The binder covers a patch of strands and loops on its target, from the edge of a helix to the glycine-tipped C-terminal tail. That target is the molybdopterin synthase sulfur carrier subunit from the Bacteroidota/Chlorobiota group, and the binder is an antibody Fv, numbered sequentially along each chain. Every structure here is predicted, and every verdict on binding is computed from those structures rather than measured.

Target: MMVTVRLPGSLRSFAGNKSECSMDGATVDEVLQNLTKQYAGLRFQLYAESGELRRFVNIFVNKDDIRGLHAGHTNVRTGDVISIIPSIAGG

Starting binder, the first working design: VH: QVQLLESGAELARPGASVKLSCKASGYTFTDYYMQWVRQRPGQGLEWIGAIDPEDGDTRYSQKFKGKATLTADTSSSTASMQLSSLASEDSAVYYCARMDVSEFYWGQGTSVTVSS VL: DIQMTQSPSSLSASLGGKVTITCKANQDIDFLLAWYQHKPGKGPRLLIYYASFLKSGISSRFSGSGSGRDYSFSISNLEPEDAATYYCLQWYSSVVTFGGGTKLEIK

Structure prediction before any mutation:
């Protein structure tokens, strides 16, 4: 599945200054793993040492927060947009 | 079910300090920033600041630096705001809020009245 | 701190009509803006987040758009319960700013 990943301004320097990346994967987890393989600097920005997403990183598939779906196991389809949105007051 | 319960109304004299509290329940207190907002009579909403209860890290609007001090007690799931050097313009309703990207939860508000 | 200029400060409109409210930031805020409805005696209610995402359970009569510094919020087919004060909020930086608010009256 080819999806678009939208990056917030604070993360773009870790992804070649791109605001969007095309990425392959069947689930949100798989897409984010492929993204961080391509841009290793994003791994530390997105994931805690535990391997879980950081508390203040919010992931949306189109306009739906994945925490209200199946979290990292949420399926994606070609043409979907994954948006990475910082928490309010977060850094 | 997320609930934010604020402390009772405060009456204070100019120059005094007050401490407002906000007890959180229905979620893991340390997982989210706690925000503080005020509304003066006839005025709009003003963001005061936020605290990360996990490590105590704070953010303040420039206007409220030196006026507000935010703390959090993880053992009681309670966020607090101390307002110092109170003046008449600090009379307002003060809200705690958990403002997630797609969900907002607000306390009932605490009235602070500063009069001479 | 990022300044938000919200316009108009008040307006009146007829049932069934449409209104548009704007917020302009003094720098790019990268869609990190939300729209709230606030009624006396109640806490603010989130309507739109990330500039254009309609919150689940909110009527599609509400919409948001914009980019960069300039953002708009609209209510179509106005109903009596839409009378309220509306605010934008930005969170591009770690410091949050509300717009000044728009008081909407329904005639």
């Amino acid at each position: 599945m080819m999806v678009t990943v939208r990056l917030p301004g604070s993360l773009r320097s870790f992804a070649g200054n791109k605001s969007e990346c095309s990425m392959d994967g069947a689930t949100v987890d798989e897409v984010l793993q492929n993204l961080t393989k391509q841009y290793a600097g994003l791994r530390f920005q997105l994931y805690a040492e535990s391997g879980e997403l950081r508390r203040f990183v919010n992931i949306f598939v189109n306009k739906d927060d994945i925490r209200g779906l199946h979290a990292g196991h949420t399926n994606v389809r070609t043409g979907d947009v994954i948006s990475i949105i910082p928490s309010i007051a977060g850094g | 079910q997320v609930q934010l319960l604020e402390s009772g109304a405060e009456l204070a004299r100019p120059g005094a300090s007050v401490k407002l509290s906000c007890k959180a329940s229905g979620y893991t207190f340390t997982d989210y920033y706690m925000q503080w907002v005020r509304q003066r009579p006839g005025q709009g909403l003003e963001w005061i600041g936020a605290i990360d209860p996990e490590d105590g890290d704070t953010r303040y609007s420039q206007k409220f630096k030196g006026k507000a001090t935010l703390t959090a007690d993880t053992s009681s799931s309670t966020a607090s705001m101390q307002l110092s050097s109170l003046a008449s313009e600090d009379s307002a309703v003060y809200y705690c809020a958990r403002m997630d990207v797609s969900e907002f939860y607000w306390g009932q508000g605490t009235s602070v009245t500063v009069s001479s | 701190d990022i300044q938000m200029t919200q316009s108009p400060s008040s307006l009146s409109a007829s049932l069934g009509g449409k209104v548009t409210i704007t917020c302009k930031a003094n720098q790019d805020i990268d869609f990190l803006l939300a729209w709230y409805q606030h009624k006396p005696g109640k806490g603010p209610r989130l309507l739109i987040y990330y500039a254009s995402f309609l919150k689940s359970g909110i009527s599609s009569r509400f919409s948001g758009s914009g980019s960069g510094r300039d953002y708009s919020f609209s209510i179509s087919n106005l109903e009596p319960e839409d009378a309220a004060t509306y605010y934008c909020l930005q969170w591009y930086s770690s410091v949050v700013t509300f717009g000044g608010g728009t008081k909407l009256e329904i005639k």

Do light-chain L32I and Y50V reduce the binder's affinity for the target?

Result: Yes, predicted affinity drops sharply. In CDR-L1, L32 rests on target P86, whereas I32 lies against I85. In CDR-L2, V50 keeps the tyrosine's contact with I85. Leaving P86 and shrinking an aromatic ring to valine may both loosen the fit, but their effects cannot be separated.

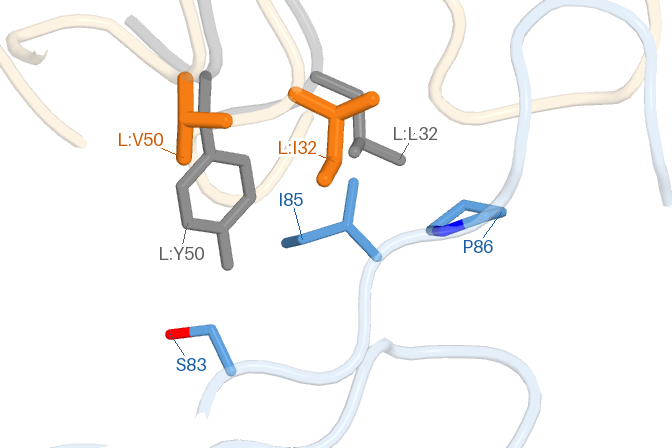
Light-chain L32I and Y50V near target S83, I85 and P86, with old side chains gray, new ones orange and target residues blue. These views use one predicted model apiece and draw its polar contacts as dashes; the text goes by what most predictions agree on, which may be fewer bonds.

Are heavy-chain V101P and light-chain W91S worth making?

Result: Probably not; binding is predicted to fall. In CDR-H3, P101 keeps the valine's contacts with target N58, F60 and I85. In CDR-L3, S91 still meets target I88 but lacks the tryptophan's hydrogen bond to the P86 backbone. That bond is a plausible loss, though proline may also constrain its loop.

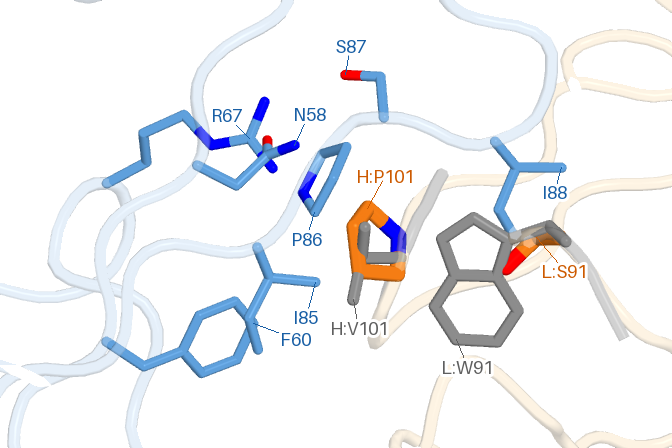
Heavy-chain V101P and light-chain W91S near target N58, F60 and I85 through I88.

Is the mutant with heavy-chain Y32Q and light-chain W91I worth pursuing?

Result: No, it is predicted to bind far worse. The mutant cannot be placed reliably, so its contacts are unknown. Y32, in CDR-H1, only grazes target R55 and R67, while W91 bonds to P86 and covers I88. Isoleucine has no side-chain donor for that bond, which makes W91I the likelier cause.

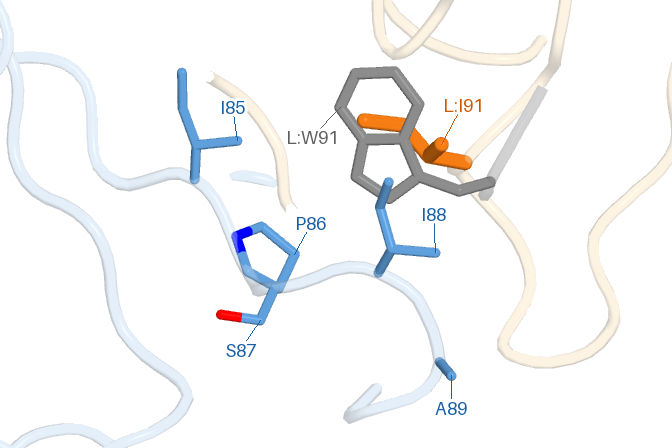
Light-chain W91I beside target I85 through A89.

Would heavy-chain Q35V and V101H be a step backward?

Result: No, in the prediction it is more like standing still. V35, in CDR-H1, gives up the glutamine's hydrogen bond to the target I88 backbone and just brushes A89. H101 trades packing against target N58, F60 and I85 for hydrogen bonds to N58 and S87, contact with R67 and a backbone-to-backbone bond with I88. Nearby, light-chain Y49 shifts from the target K63 backbone toward N58 and I85. Gains and losses seem to cancel, and the working design stays.

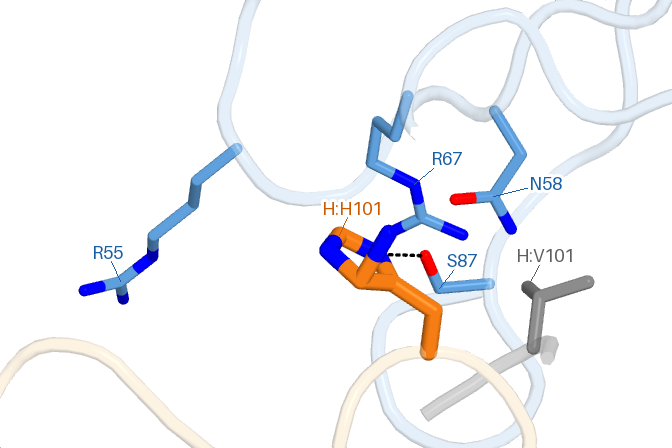
Heavy-chain V101H near target R55, N58, R67 and S87, with the old binder laid onto the new pose.

Do heavy-chain V101T and light-chain F53L weaken binding?

Result: Yes, modelled affinity decreases. T101 holds target F60 but lets go of N58 and I85. In CDR-L2, F53 spans target F60, N62 and K63, while L53 reaches only K63. Heavy-chain S102 also leaves F60. Thinner coverage around that aromatic ring probably accounts for the decline.

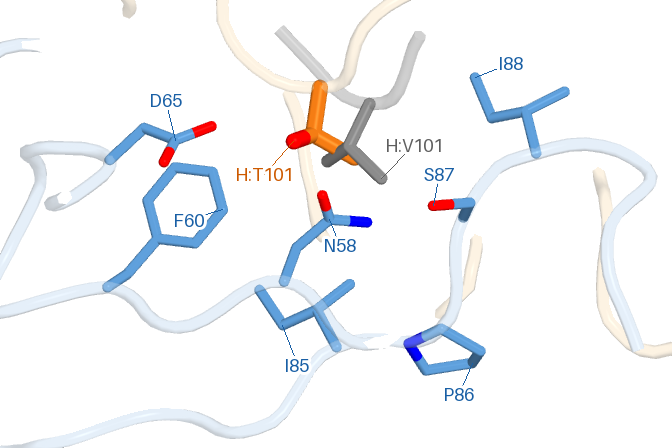
Heavy-chain V101T near target N58, F60, D65 and I85.

What about heavy-chain D100A and S102P: are they worth it?

Result: Probably not; weaker binding is expected. In CDR-H3, D100 only skims target I88, and A100 makes no lasting contact. S102 sits against target F60, but P102 merely grazes D65 and R67. Heavy-chain V101, between the swaps, loses target I85, suggesting that the loop no longer sits as snugly.

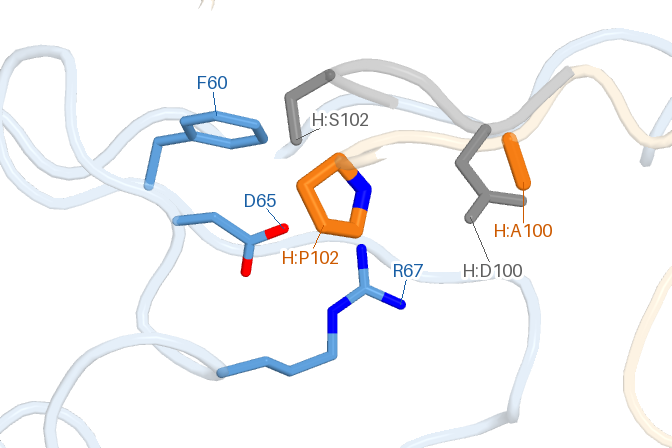
Heavy-chain S102P and D100A near target F60, D65 and R67.

Is the mutant with heavy-chain Y32H and F104V worth pursuing?

Result: Yes, it is predicted to bind better. Y32 lightly touches target R55 and R67, and F104, in CDR-H3, lightly touches I88. Neither replacement keeps a consistent contact, and heavy-chain M99 loses its packing against target I88. The contacts do not explain this gain. Both swaps enter the working design.

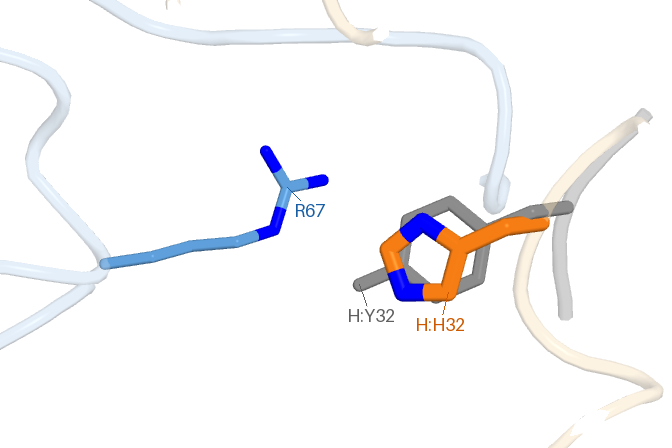
Heavy-chain Y32H near target R67.

Would light-chain K55Q and W91Y set the binder back?

Result: Yes, computed binding worsens greatly. Position 55, in CDR-L2, has no stable target contact with either residue. Y91 still lies against target I88 but loses the hydrogen bond to the P86 backbone, and a bond gained between heavy-chain Q35 and the I88 backbone does not make up for the changes. An aromatic ring alone seems insufficient; the placement of tryptophan's indole NH probably matters.

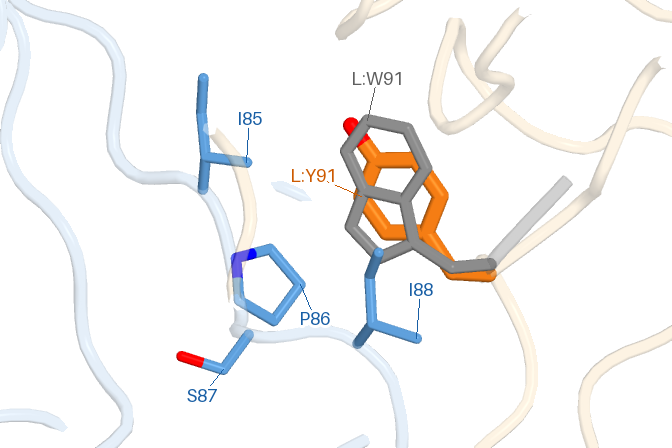
Light-chain W91Y beside target I85 through I88.

Do heavy-chain Y33L and light-chain S94F reduce affinity?

Result: No, predicted affinity increases. In CDR-H1, Y33 covers target A89 and G90, while L33 contacts F56 and A89. In CDR-L3, S94 hardly reaches target A89 and G90, but F94 lies along G90 and G91. Heavy-chain Q35 regains its bond to the target I88 backbone, and heavy-chain M99 meets I88 again. Leucine plausibly suits nonpolar F56, while a flat ring can lie close to glycines, which have no side chains. Both swaps join the working design, with the credit undivided.

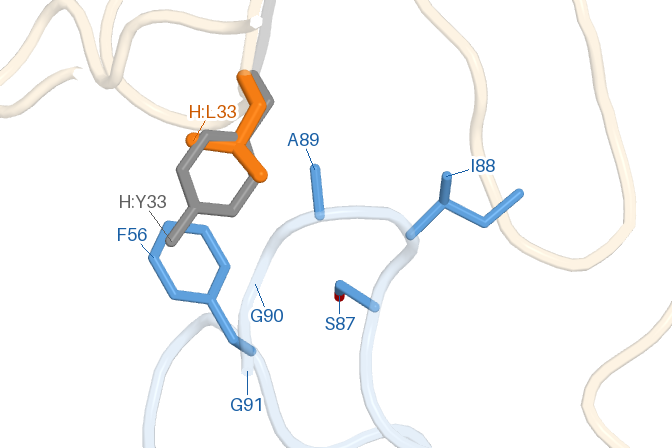
Heavy-chain Y33L near target F56 and the tail from S87 to G91.

Is it worth making heavy-chain L33Y together with S102P?

Result: Probably not; a large fall in binding is predicted. Y33 keeps target F56 and A89 and adds G90, but P102 is left only brushing F60 and D65. Heavy-chain V101 loses target F60 and I85, and light-chain V96 loses A89, although light-chain F53 gains F60. As in the earlier S102P mutant, CDR-H3 appears unseated; the tyrosine may add to the cost.

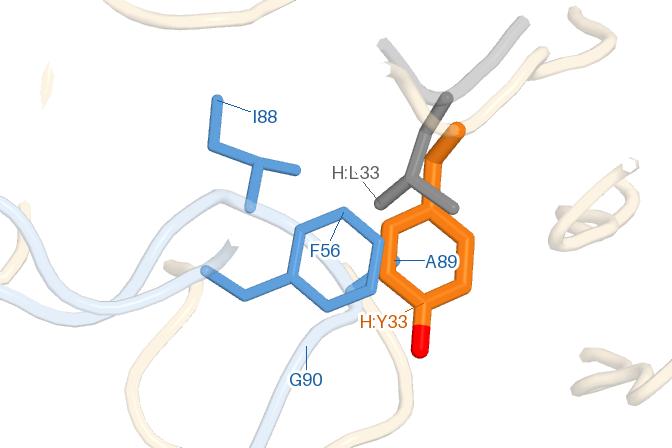
Heavy-chain L33Y near target F56, I88, A89 and G90.

Does the mutant with heavy-chain L33Y and V101F merit pursuit?

Result: No, it is expected to bind much worse. Y33 again adds target G90, and F101 adds N58 to the valine's F60 and I85. Light-chain F53 gains F60 too. Yet heavy-chain Q35 and M99 lose their hold on target I88, and heavy-chain D52 leaves F56. The bulkier pair may displace the tail, so extra contact at the swapped positions can be misleading.

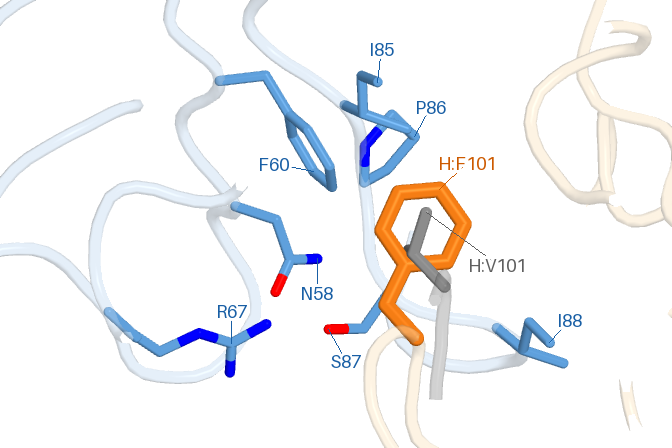
Heavy-chain V101F near target N58, F60, R67 and I85.

Would light-chain L32V and Y49R be a step backward?

Result: Yes, modelled binding becomes far worse. No dependable bound structure emerges for this mutant. In the working design, L32 meets target P86, and framework residue Y49 lies against F60 while hydrogen bonding to the K63 backbone. Valine may be too short for P86, and arginine would replace an aromatic ring with a positive charge near target K63.

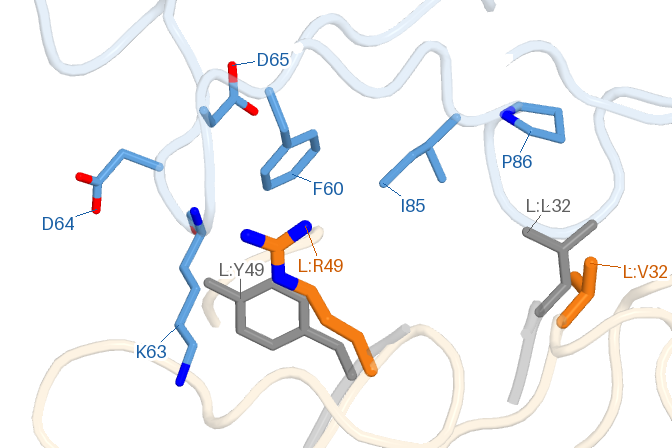
Light-chain Y49R and L32V near target F60, K63, I85 and P86, with the mutant laid onto the earlier design's pose.

Do heavy-chain D31W and R59Y lower affinity for the target?

Result: Yes, computed affinity goes down. In CDR-H1, W31 turns a glancing contact with target R55 into real packing. In CDR-H2, Y59 rests on target G90 but forfeits the arginine's hydrogen bond to the A89 backbone. Heavy-chain M99 also loses target I88. The added aromatic contact apparently fails to offset a looser grip on the tail.

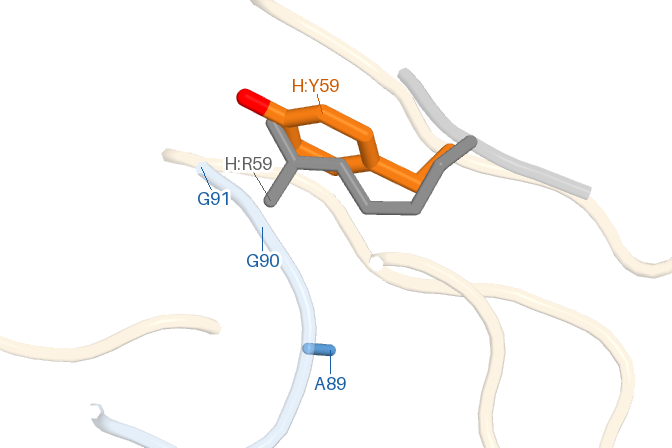
Heavy-chain R59Y beside target A89, G90 and G91.

Are heavy-chain L33A and light-chain Y49H worth a try?

Result: Probably not; the prediction is for weaker binding. A33 loses target F56 and scarcely reaches A89. H49 keeps target F60 but not the bond to the K63 backbone. Heavy-chain D52, R59 and M99 lose target F56, A89 and I88, respectively. Gains elsewhere, including a hydrogen bond from heavy-chain S102 to target D65, do not compensate. Both replacements may simply be too short.

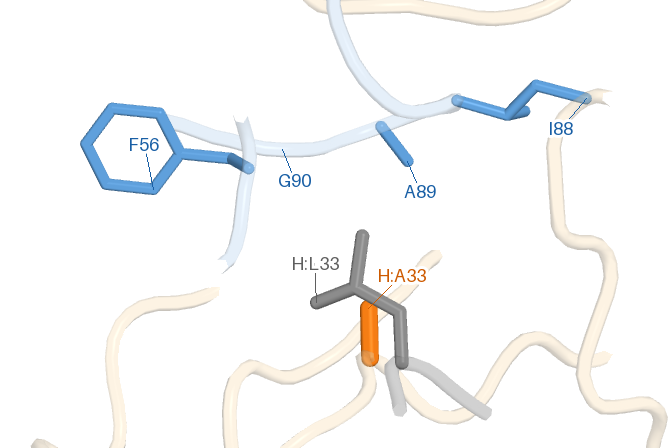
Heavy-chain L33A near target F56, I88, A89 and G90.

Is the mutant with light-chain D30N and Y50G one to pursue?

Result: No, predicted binding is far poorer. Its position on the target is too uncertain to read contacts from. In the working design, D30, in CDR-L1, forms a salt bridge with target R12 and a hydrogen bond to the G9 backbone, while Y50 covers I85. Asparagine removes the charge and glycine the whole side chain, so either could be responsible.

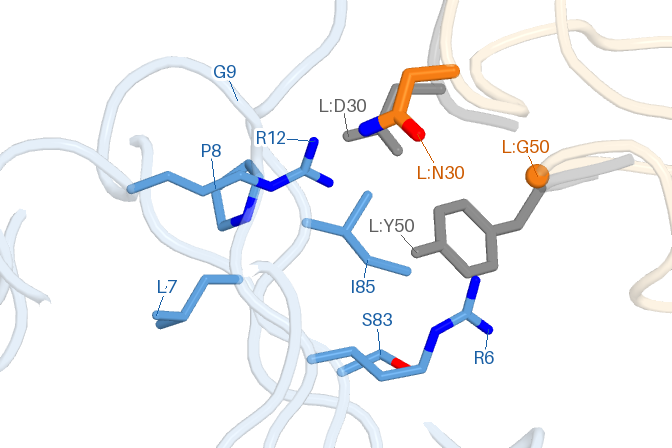
Light-chain D30N and Y50G near target G9, R12 and I85, with the mutant laid onto the earlier design's pose.

The best design overall carries heavy-chain Y32H, Y33L and F104V with light-chain S94F. It is predicted to bind better than the start, and its interface is modelled with confidence.

Final binder: VH: QVQLLESGAELARPGASVKLSCKASGYTFTDHLMQWVRQRPGQGLEWIGAIDPEDGDTRYSQKFKGKATLTADTSSSTASMQLSSLASEDSAVYYCARMDVSEVYWGQGTSVTVSS VL: DIQMTQSPSSLSASLGGKVTITCKANQDIDFLLAWYQHKPGKGPRLLIYYASFLKSGISSRFSGSGSGRDYSFSISNLEPEDAATYYCLQWYSFVVTFGGGTKLEIK

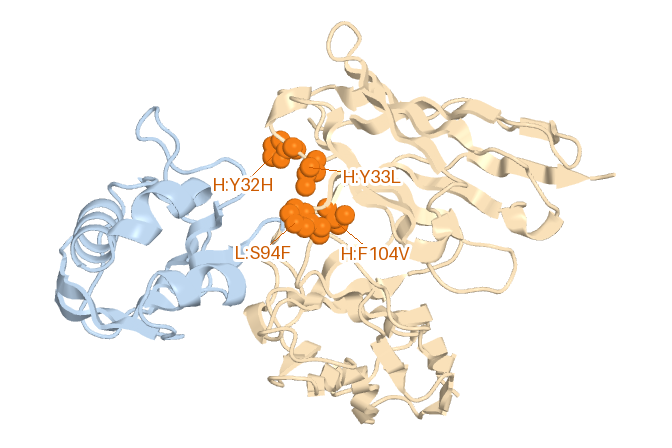
The whole final complex, with the target pale blue, the binder pale orange and side chains that differ from the start as orange spheres.

Since every swap comes paired with another, preferences at single positions are inferences. The predictions favor a binder that holds the target's tail by both its backbone and its nonpolar surface. Light-chain W91 bonds to P86 and covers I88, while heavy-chain Q35 and R59 supply hydrogen bonds to I88 and A89. Medium-sized hydrophobic residues at heavy-chain 33 and 99 and light-chain 32 meet target F56, I88 and P86, and a flat ring at light-chain 94 covers the terminal glycines.

Around target F60, K63 and I85, the predictions favor aromatic light-chain Y49, Y50 and F53 alongside compact heavy-chain V101 and S102, although H101 paired with V35 fares about equally. At the edges, the favored design keeps acidic side chains facing the target's arginines: light-chain D30 at R12, and heavy-chain D52 and E54 at R55. The predictions argue against replacing light-chain W91, shortening the light-chain residues over the F60, I85 and P86 patch, putting proline at heavy-chain 102, or adding bulk at the expense of the contacts that hold the tail.